User: The target is a phasin family protein from Desulfofervidus auxilii.

Target sequence: MKTVELWSRIKETFYKATEAIVEKTQKVAEKAKESTEKTKYKVEVKKLELNIAKKFAELGNKVYELHLKKGEENPLNQEEVKQILEEITNLDRELAQTQAVLEKKIEEEKKAMEQPAS

Starting nanobody: QVQLQESGGGLVQAGSSLRLACAATGSTISGYYVGWYRQAPGKQRGMVAIIGIFGSTYYADSVKGRFTISRDNAKNTVYLQMNSLKPEDTATYYCHAQLPLLFSRSYGDSSYWGQGTQVTVSS

Computed backbone of the complex, before any changes:
């Protein structure tokens, strides 16, 4: 089996697995809308983390393809790679924002549990 | 298990600068989302700045342009450079590290807080 064929099989398995987890996480998030705000944001954080992992897989595949199949010596200069990098940066920022909201909800929950005792 | 130690707080005059450091031990924090939070007496703890695993940063509106968060993975340390300090910045500053939830059983198992460092800005 050629290296390119093996890589294609590994890539397909990884994408299928991550997509299935994203779909399952999304279904849990929809059901969690009837539960605490903390639970909703925990699931959203996990969804964003999975999307970042998926984008890194896309990046690795594109760089591998450009280097091995097309002989590109500067894959980072290709627009397709630059677009994937920009998407990763945007997801990382959205995750940081969502984590801040989750921390706010955790603090609100702790404060509510301290009343009326302290 | 991650232990976080904040340092660099103190009493300063308005307009001054301080640099806070959050040094980690027990595990590398390069794979963690790390943030600075602050709490003034009688107020809820609020986000100041967060740095992502891949270098993105996010700031509270009240500190944008004055504060800078940075990461030095070789020293296992995250910094908060605080410029143009105002009396409103007076608070206890806490470091928080969160491992991505993909790699933890629950949020609480992979979320760590420091003990805090006091920053007091006099007018």
């Amino acid at each position: 089996m050629k290296t390119v064929e093996l890589w294609s099989r590994i890539k397909e398995t990884f994408y299928k697995a991550t997509e299935a987890i994203v779909e399952k996480t999304q279904k849990v998030a929809e059901k969690a809308k009837e539960s605490t705000e903390k639970t909703k944001y925990k699931v959203e954080v996990k969804k964003l983390e999975l999307n970042i992992a998926k984008k890194f897989a896309e990046l690795g595949n594109k760089v591998y393809e450009l280097h091995l199949k097309k002989g590109e010596e500067n894959p980072l200069n290709q627009e397709e790679v630059k677009q994937i990098l920009e998407e990763i940066t945007n997801l990382d920022r959205e995750l940081a924002q969502t984590q801040a909201v989750l921390e706010k909800k955790i603090e609100e929950e702790k404060k509510a549990m301290e009343q009326p005792a302290s | 298990q991650v232990q976080l130690q904040e340092s660099g707080g103190g009493l300063v005059q308005a307009g001054s600068s301080l640099r806070l450091a959050c040094a980690a031990t027990g595990s590398t924090i390069s794979g963690y989302y790390v943030g600075w939070y602050r709490q003034a007496p009688g107020k809820q703890r609020g986000m100041v700045a967060i740095i992502g695993i891949f270098g993105s940063t996010y700031y509270a509106d009240s500190v944008k342009g004055r504060f800078t968060i940075s990461r030095d993975n070789a020293k296992n340390t995250v910094y908060l450079q605080m410029n143009s300090l105002k009396p409103e910045d007076t608070a206890t500053y806490y470091c928080h590290a969160q491992l991505p939830l993909l790699f933890s059983r629950s949020y609480g198992d992979s979320s760590y807080w420091g003990q805090g460092t006091q920053v007091t800005v006099s007018s």

All structures and effects on binding here are computed predictions, not measurements.

Tag the binder's Ile50→Leu mutant as better, worse or a tie.

Advisor: Better, by a large predicted margin. In CDR2, binder Ile50 rests against target Ala96 and Ala100, and leucine also reaches target Gln99. The pose shifts: binder Tyr33 trades its hydrogen bond to target Asp92 for one to Glu49, and binder Tyr37 gains one to target Glu103. Leucine's different branching may seat the binder better along the helix. This mutant becomes the parent sequence.

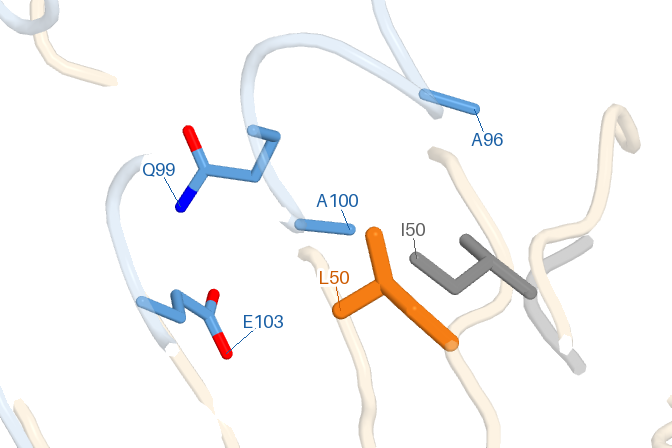
Ile50→Leu, with the old side chain gray, the new one orange, and target Ala96, Gln99, Ala100 and Glu103 blue. Throughout, dashed lines are the polar contacts of just the one model drawn; some don't hold up in repeat predictions, and the text doesn't count them.

User: Should I expect Tyr33→Gly, Leu50→Gly and Phe54→Tyr together to leave binding intact, or change it?

Advisor: Expect a change, much for the worse. In the parent sequence, binder Tyr33 in CDR1 and Leu50 both touch target Gln99, while binder Phe54 in CDR2 meets target Ile52, Phe56 and Asp92. The mutant cannot be placed reliably. The glycines probably remove useful packing, but the three effects cannot be separated.

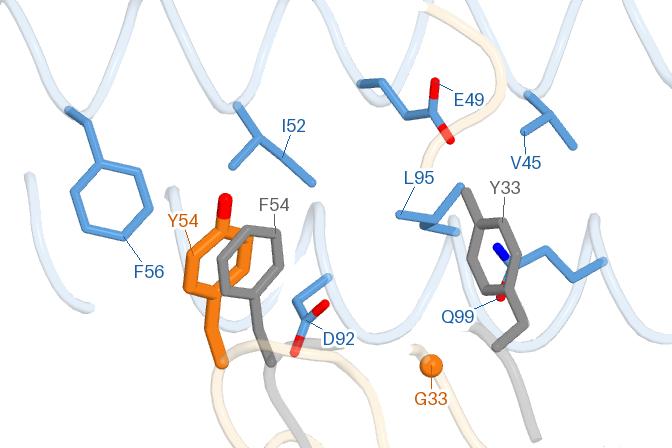
Phe54→Tyr and Tyr33→Gly near target Glu49, Phe56, Asp92 and Gln99.

User: Statement: combining Tyr33→Phe, Leu50→Asp and Thr57→Ile would impair recognition of the target. True?

Advisor: True, predicted recognition is badly impaired, with no dependable pose. Phenylalanine lacks the hydroxyl that bonds to target Glu49, and aspartate puts a charge where leucine covers target Ala96 and Ala100. Binder Thr57 only grazes target Ala96 beforehand, so the first two mutations seem likelier causes, though neither is isolated.

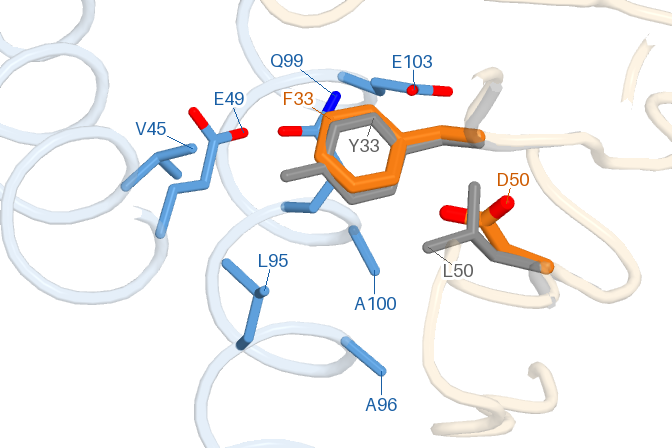
Tyr33→Phe and Leu50→Asp laid onto the parent pose, near target Glu49, Ala96 and Ala100.

User: Should I prioritize Ser56→Phe with Tyr58→Lys and Leu102→Phe when choosing which binders to make?

Advisor: No, deprioritize it; predicted binding falls steeply. In CDR2, binder Ser56 hydrogen-bonds to target Asp92 and Arg93, and binder Tyr58 to target Lys104. In CDR3, binder Leu102 lies against target Glu49 and Leu50. The mutant finds no convincing placement. Added bulk could be responsible, as could a lysine facing target Lys104.

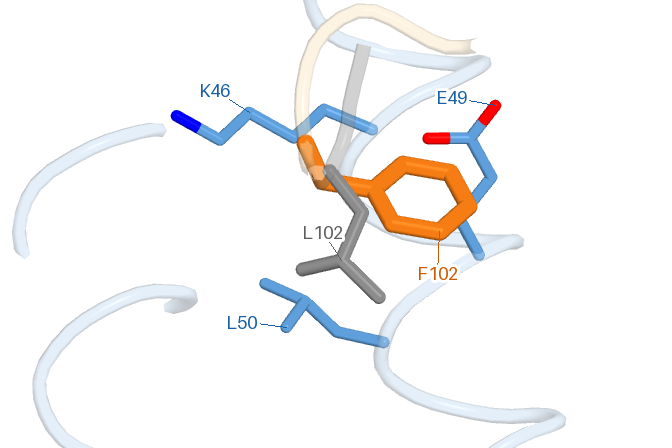
Leu102→Phe laid onto the parent pose, beside target Lys46, Glu49 and Leu50.

User: So if I introduce Phe54→Asn, does binding go down?

Advisor: Yes, it drops sharply in the prediction, and the pose becomes uncertain. The binder's phenylalanine covers a hydrophobic patch at target Ile52 and Phe56. A smaller, polar asparagine presumably covers it poorly and is costly to take out of water.

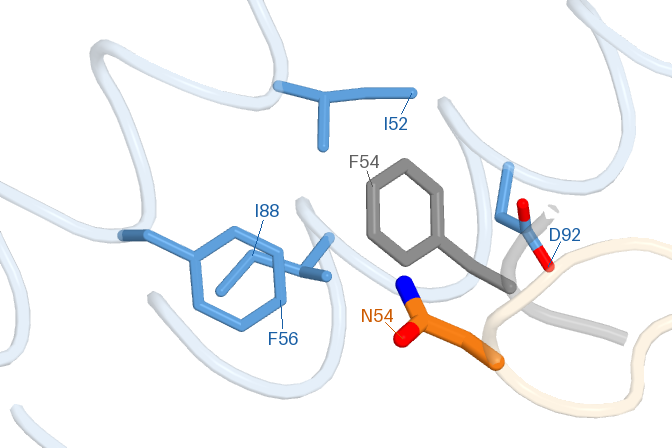
Phe54→Asn beside target Ile52, Phe56, Ile88 and Asp92.

User: How would you describe the combined impact of Phe54→Leu, Leu101→Met and Tyr107→Lys on binding?

Advisor: Positive, most likely: the prediction shows a clear gain. Binder Leu54 keeps contact with target Phe56 and Asp92 but lets go of Ile52. In CDR3, Met101 touches target Lys42 and Val45 and bonds through its backbone to target Glu49, just as leucine does. Binder Tyr107 leans on target Lys42, whereas Lys107 has no lasting partner. Binder Tyr58 also loses its packing against target Lys104, while keeping the hydrogen bond.

These contacts do not explain the gain, and no single mutation can take the credit. All three carry forward in the new parent sequence.

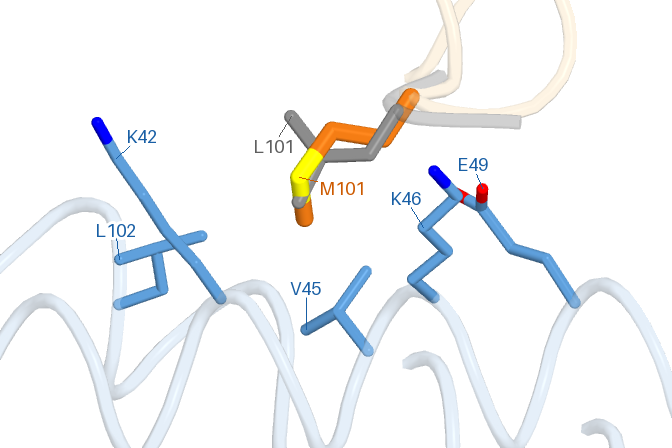
Leu101→Met among target Lys42, Val45, Lys46 and Glu49.

User: Which tag fits the Tyr33→Leu mutant: better, worse or tie?

Advisor: Worse, by a wide predicted margin, with no trustworthy pose. Binder Tyr33 hydrogen-bonds to target Glu49 while resting on target Leu95 and Gln99. Leucine is hydrophobic but has neither the ring nor the hydroxyl, so it probably cannot do both jobs.

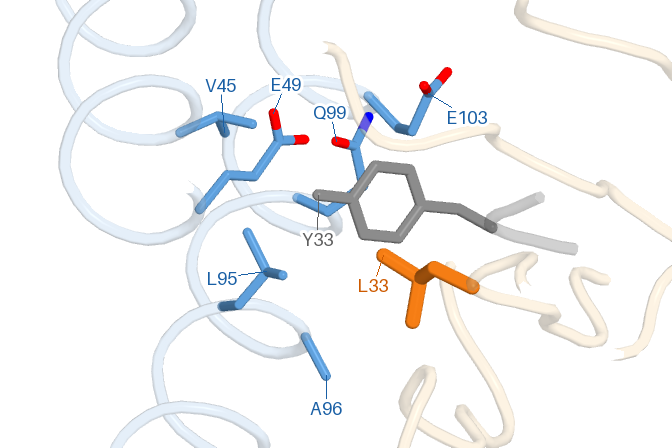
Tyr33→Leu near target Glu49, Leu95 and Gln99.

User: Would Tyr33→Arg, Ser56→Asp and Tyr58→Asn together leave binding intact, or change it?

Advisor: They are predicted to change it greatly, for the worse. The binder loses two rings, one against target Leu95 and Gln99 and one against target Ala100, and no clear pose remains. Arginine could in principle pair with target Glu49, but aspartate would bring a like charge up to target Asp92. Any of the three may contribute.

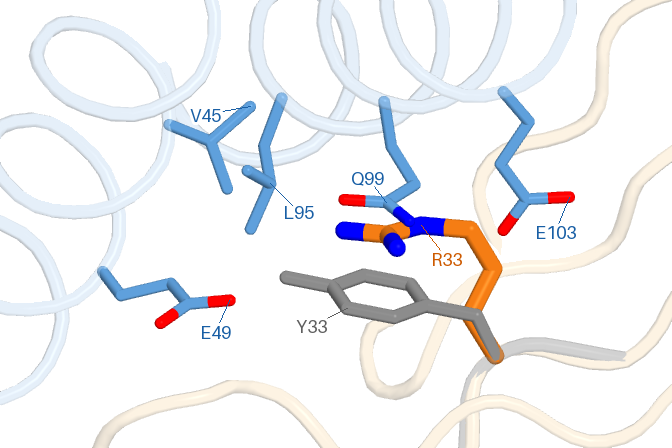
Tyr33→Arg laid onto the parent pose, near target Glu49, Leu95 and Gln99.

User: Statement: Leu54→His would impair recognition. True?

Advisor: True, modelled recognition is severely impaired. Binder Leu54 sits against target Phe56 and Asp92, while the histidine mutant has no reliable placement. Histidine is aromatic but polar, which, together with the asparagine result, suggests that this site favors hydrophobicity more than a ring as such.

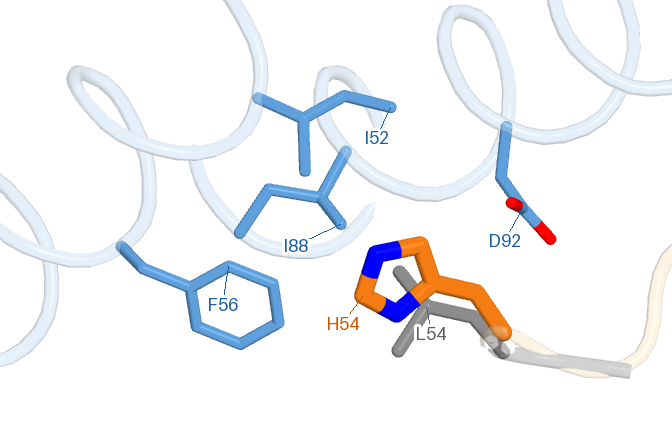
Leu54→His laid onto the parent pose, beside target Ile52, Phe56 and Asp92.

User: Should I prioritize a mutant carrying Ser56→Ala, Tyr58→Leu and Pro100→Asn?

Advisor: No, deprioritize it; computed binding falls a long way, and the pose is unresolved. Alanine and leucine lack the hydroxyls that bond to target Asp92 and Lys104, respectively. Binder Pro100 only brushes target Glu49, though its rigidity may help shape CDR3. The loss cannot be pinned on one mutation.

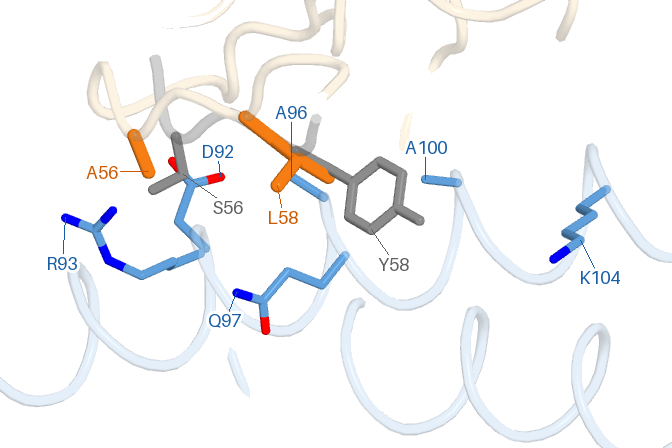
Ser56→Ala and Tyr58→Leu along target Asp92, Arg93, Ala100 and Lys104.

User: So if I introduce Leu102→Phe alone, does binding go down?

Advisor: Yes, predicted binding drops heavily. Binder Leu102 fits against target Glu49 and Leu50, and its backbone bonds to that glutamate. With phenylalanine, no firm pose emerges. Both side chains are hydrophobic, so shape is the likely issue: a broad, rigid ring may push the loop away from its hydrogen bond.

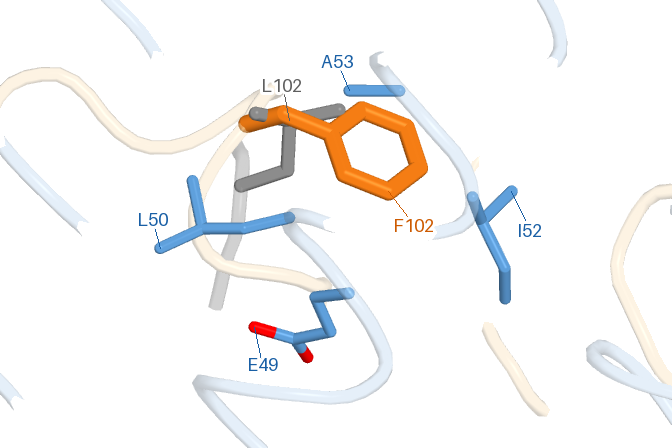
Leu102→Phe beside target Glu49, Leu50, Ile52 and Ala53.

User: How would you describe the impact of Leu54→Val?

Advisor: Strongly negative, according to the prediction. Valine stays against target Asp92 but touches target Ile88 in place of Phe56. The pose shifts, and although CDR2 gains backbone hydrogen bonds to target Asp92, binder Tyr33 and Tyr37 lose their bonds to target Glu49 and Glu103. Valine may be too short to reach the hydrophobic patch, leaving the binder to settle differently.

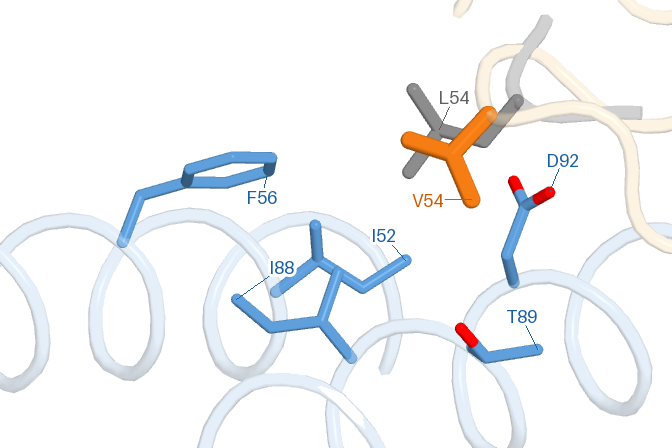
Leu54→Val near target Phe56, Ile88 and Asp92.

User: Tag the Tyr58→Trp mutant: better, worse or tie.

Advisor: Worse, and the computed loss is large. Tryptophan keeps contact with target Ala100 and adds Gln97, but gives up tyrosine's hydrogen bond to target Lys104. The binder moves, and its framework loses both Tyr37's packing and Arg45's salt bridge with target Glu107. The larger ring seems to gain local contact at the expense of interactions farther along the helix.

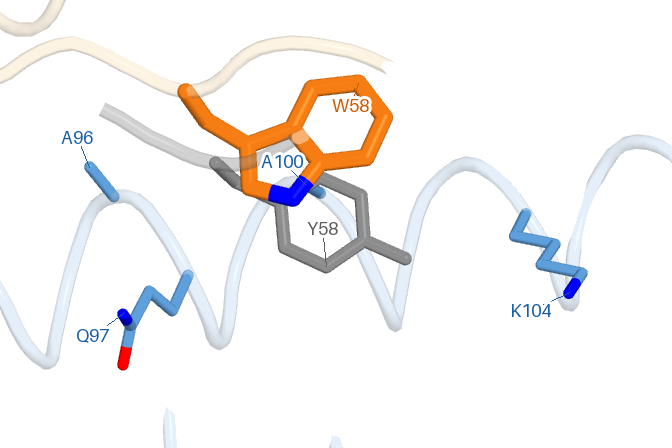
Tyr58→Trp beside target Gln97, Ala100 and Lys104.

User: Should I expect Ser56→Thr to leave binding intact, or change it?

Advisor: Expect a large change for the worse. Binder Ser56 bonds to target Asp92 through both backbone and side chain, and also bonds to the backbone of target Arg93. Threonine retains a hydroxyl, yet the mutant cannot be positioned with confidence. Its extra methyl may crowd this close network.

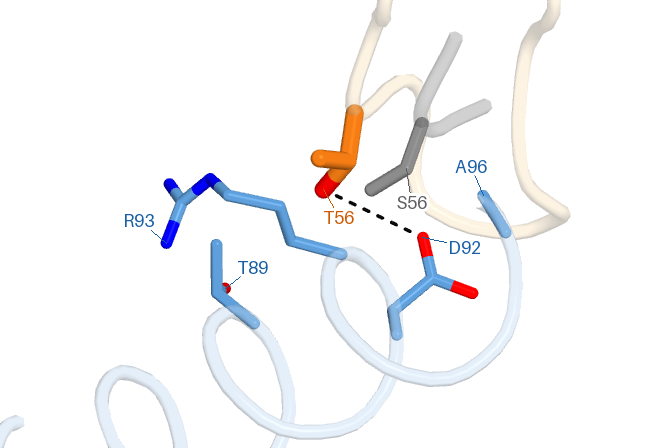
Ser56→Thr near target Thr89, Asp92, Arg93 and Ala96.

User: Statement: Ser56→Val would impair recognition. True?

Advisor: True, recognition is predicted to suffer greatly, and no settled pose appears. Valine branches like threonine and also lacks the hydroxyl that serine offers target Asp92 and Arg93. It probably combines crowding with lost hydrogen bonds.

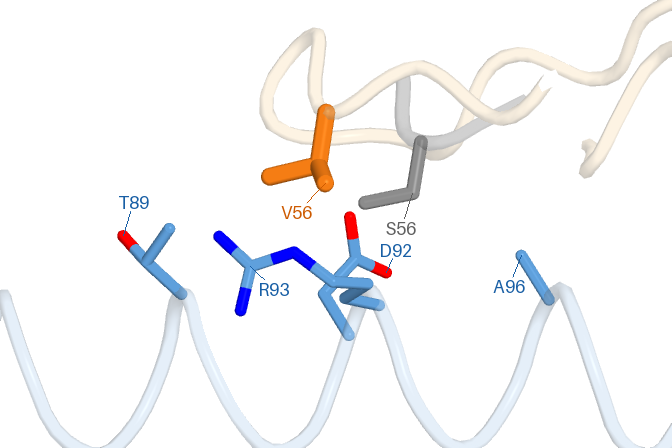
Ser56→Val beside target Asp92, Arg93 and Ala96.

User: Should Ser56→Leu be a priority to make?

Advisor: No, deprioritize it; expected binding falls sharply, again without a credible pose. Leucine would put a bulky nonpolar group where serine bonds to the charged target Asp92. As with threonine and valine, the site appears to have little room for anything larger than serine.

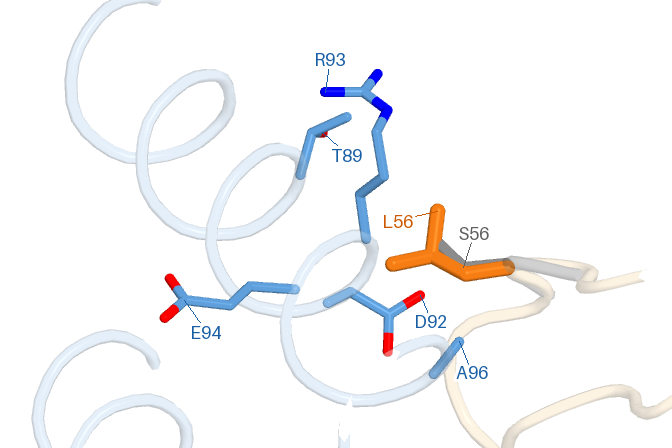
Ser56→Leu laid onto the parent pose, near target Asp92, Arg93 and Ala96.

User: Which design comes out best overall?

Advisor: The one carrying Ile50→Leu, Phe54→Leu, Leu101→Met and Tyr107→Lys. Its predicted binding is far better than the starting nanobody's, with moderate confidence in the modelled interface.

Final sequence: QVQLQESGGGLVQAGSSLRLACAATGSTISGYYVGWYRQAPGKQRGMVALIGILGSTYYADSVKGRFTISRDNAKNTVYLQMNSLKPEDTATYYCHAQLPMLFSRSKGDSSYWGQGTQVTVSS

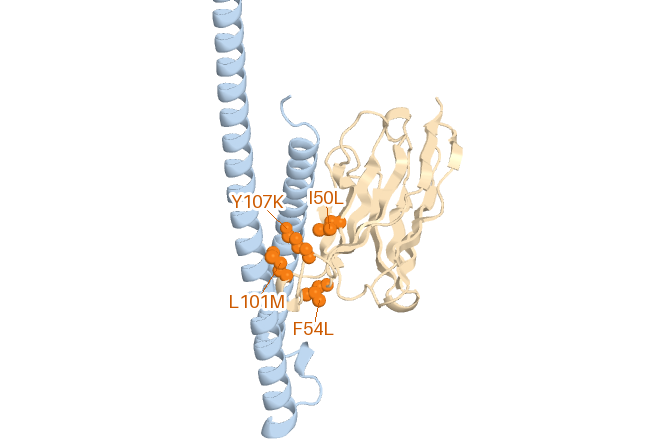
The whole final complex, with the target pale blue, the binder pale orange, and side chains that differ from the start as orange spheres.

User: What does this target want from a binder?

Advisor: The predictions favor closely fitted hydrophobic side chains against its helices, flanked by hydrogen bonds to its charged residues. Leucine suits binder position 50, over target Ala96 and Ala100. Binder position 54 favors a nonpolar side chain long enough to reach target Phe56, such as leucine or phenylalanine. Leucine fits binder position 102, where the CDR3 backbone bonds to target Glu49.

For polar contacts, the predictions favor keeping binder Tyr33, Ser56 and Tyr58, facing target Glu49, Asp92 and Lys104, respectively. Binder framework residues Tyr37 and Arg45 extend the interface to target Glu103 and Glu107, though no mutation probes them directly.

On the binder, they argue against polar or short side chains at 54, anything bulkier than serine at 56, leucine in place of Tyr33, and added aromatic bulk at 58 or 102.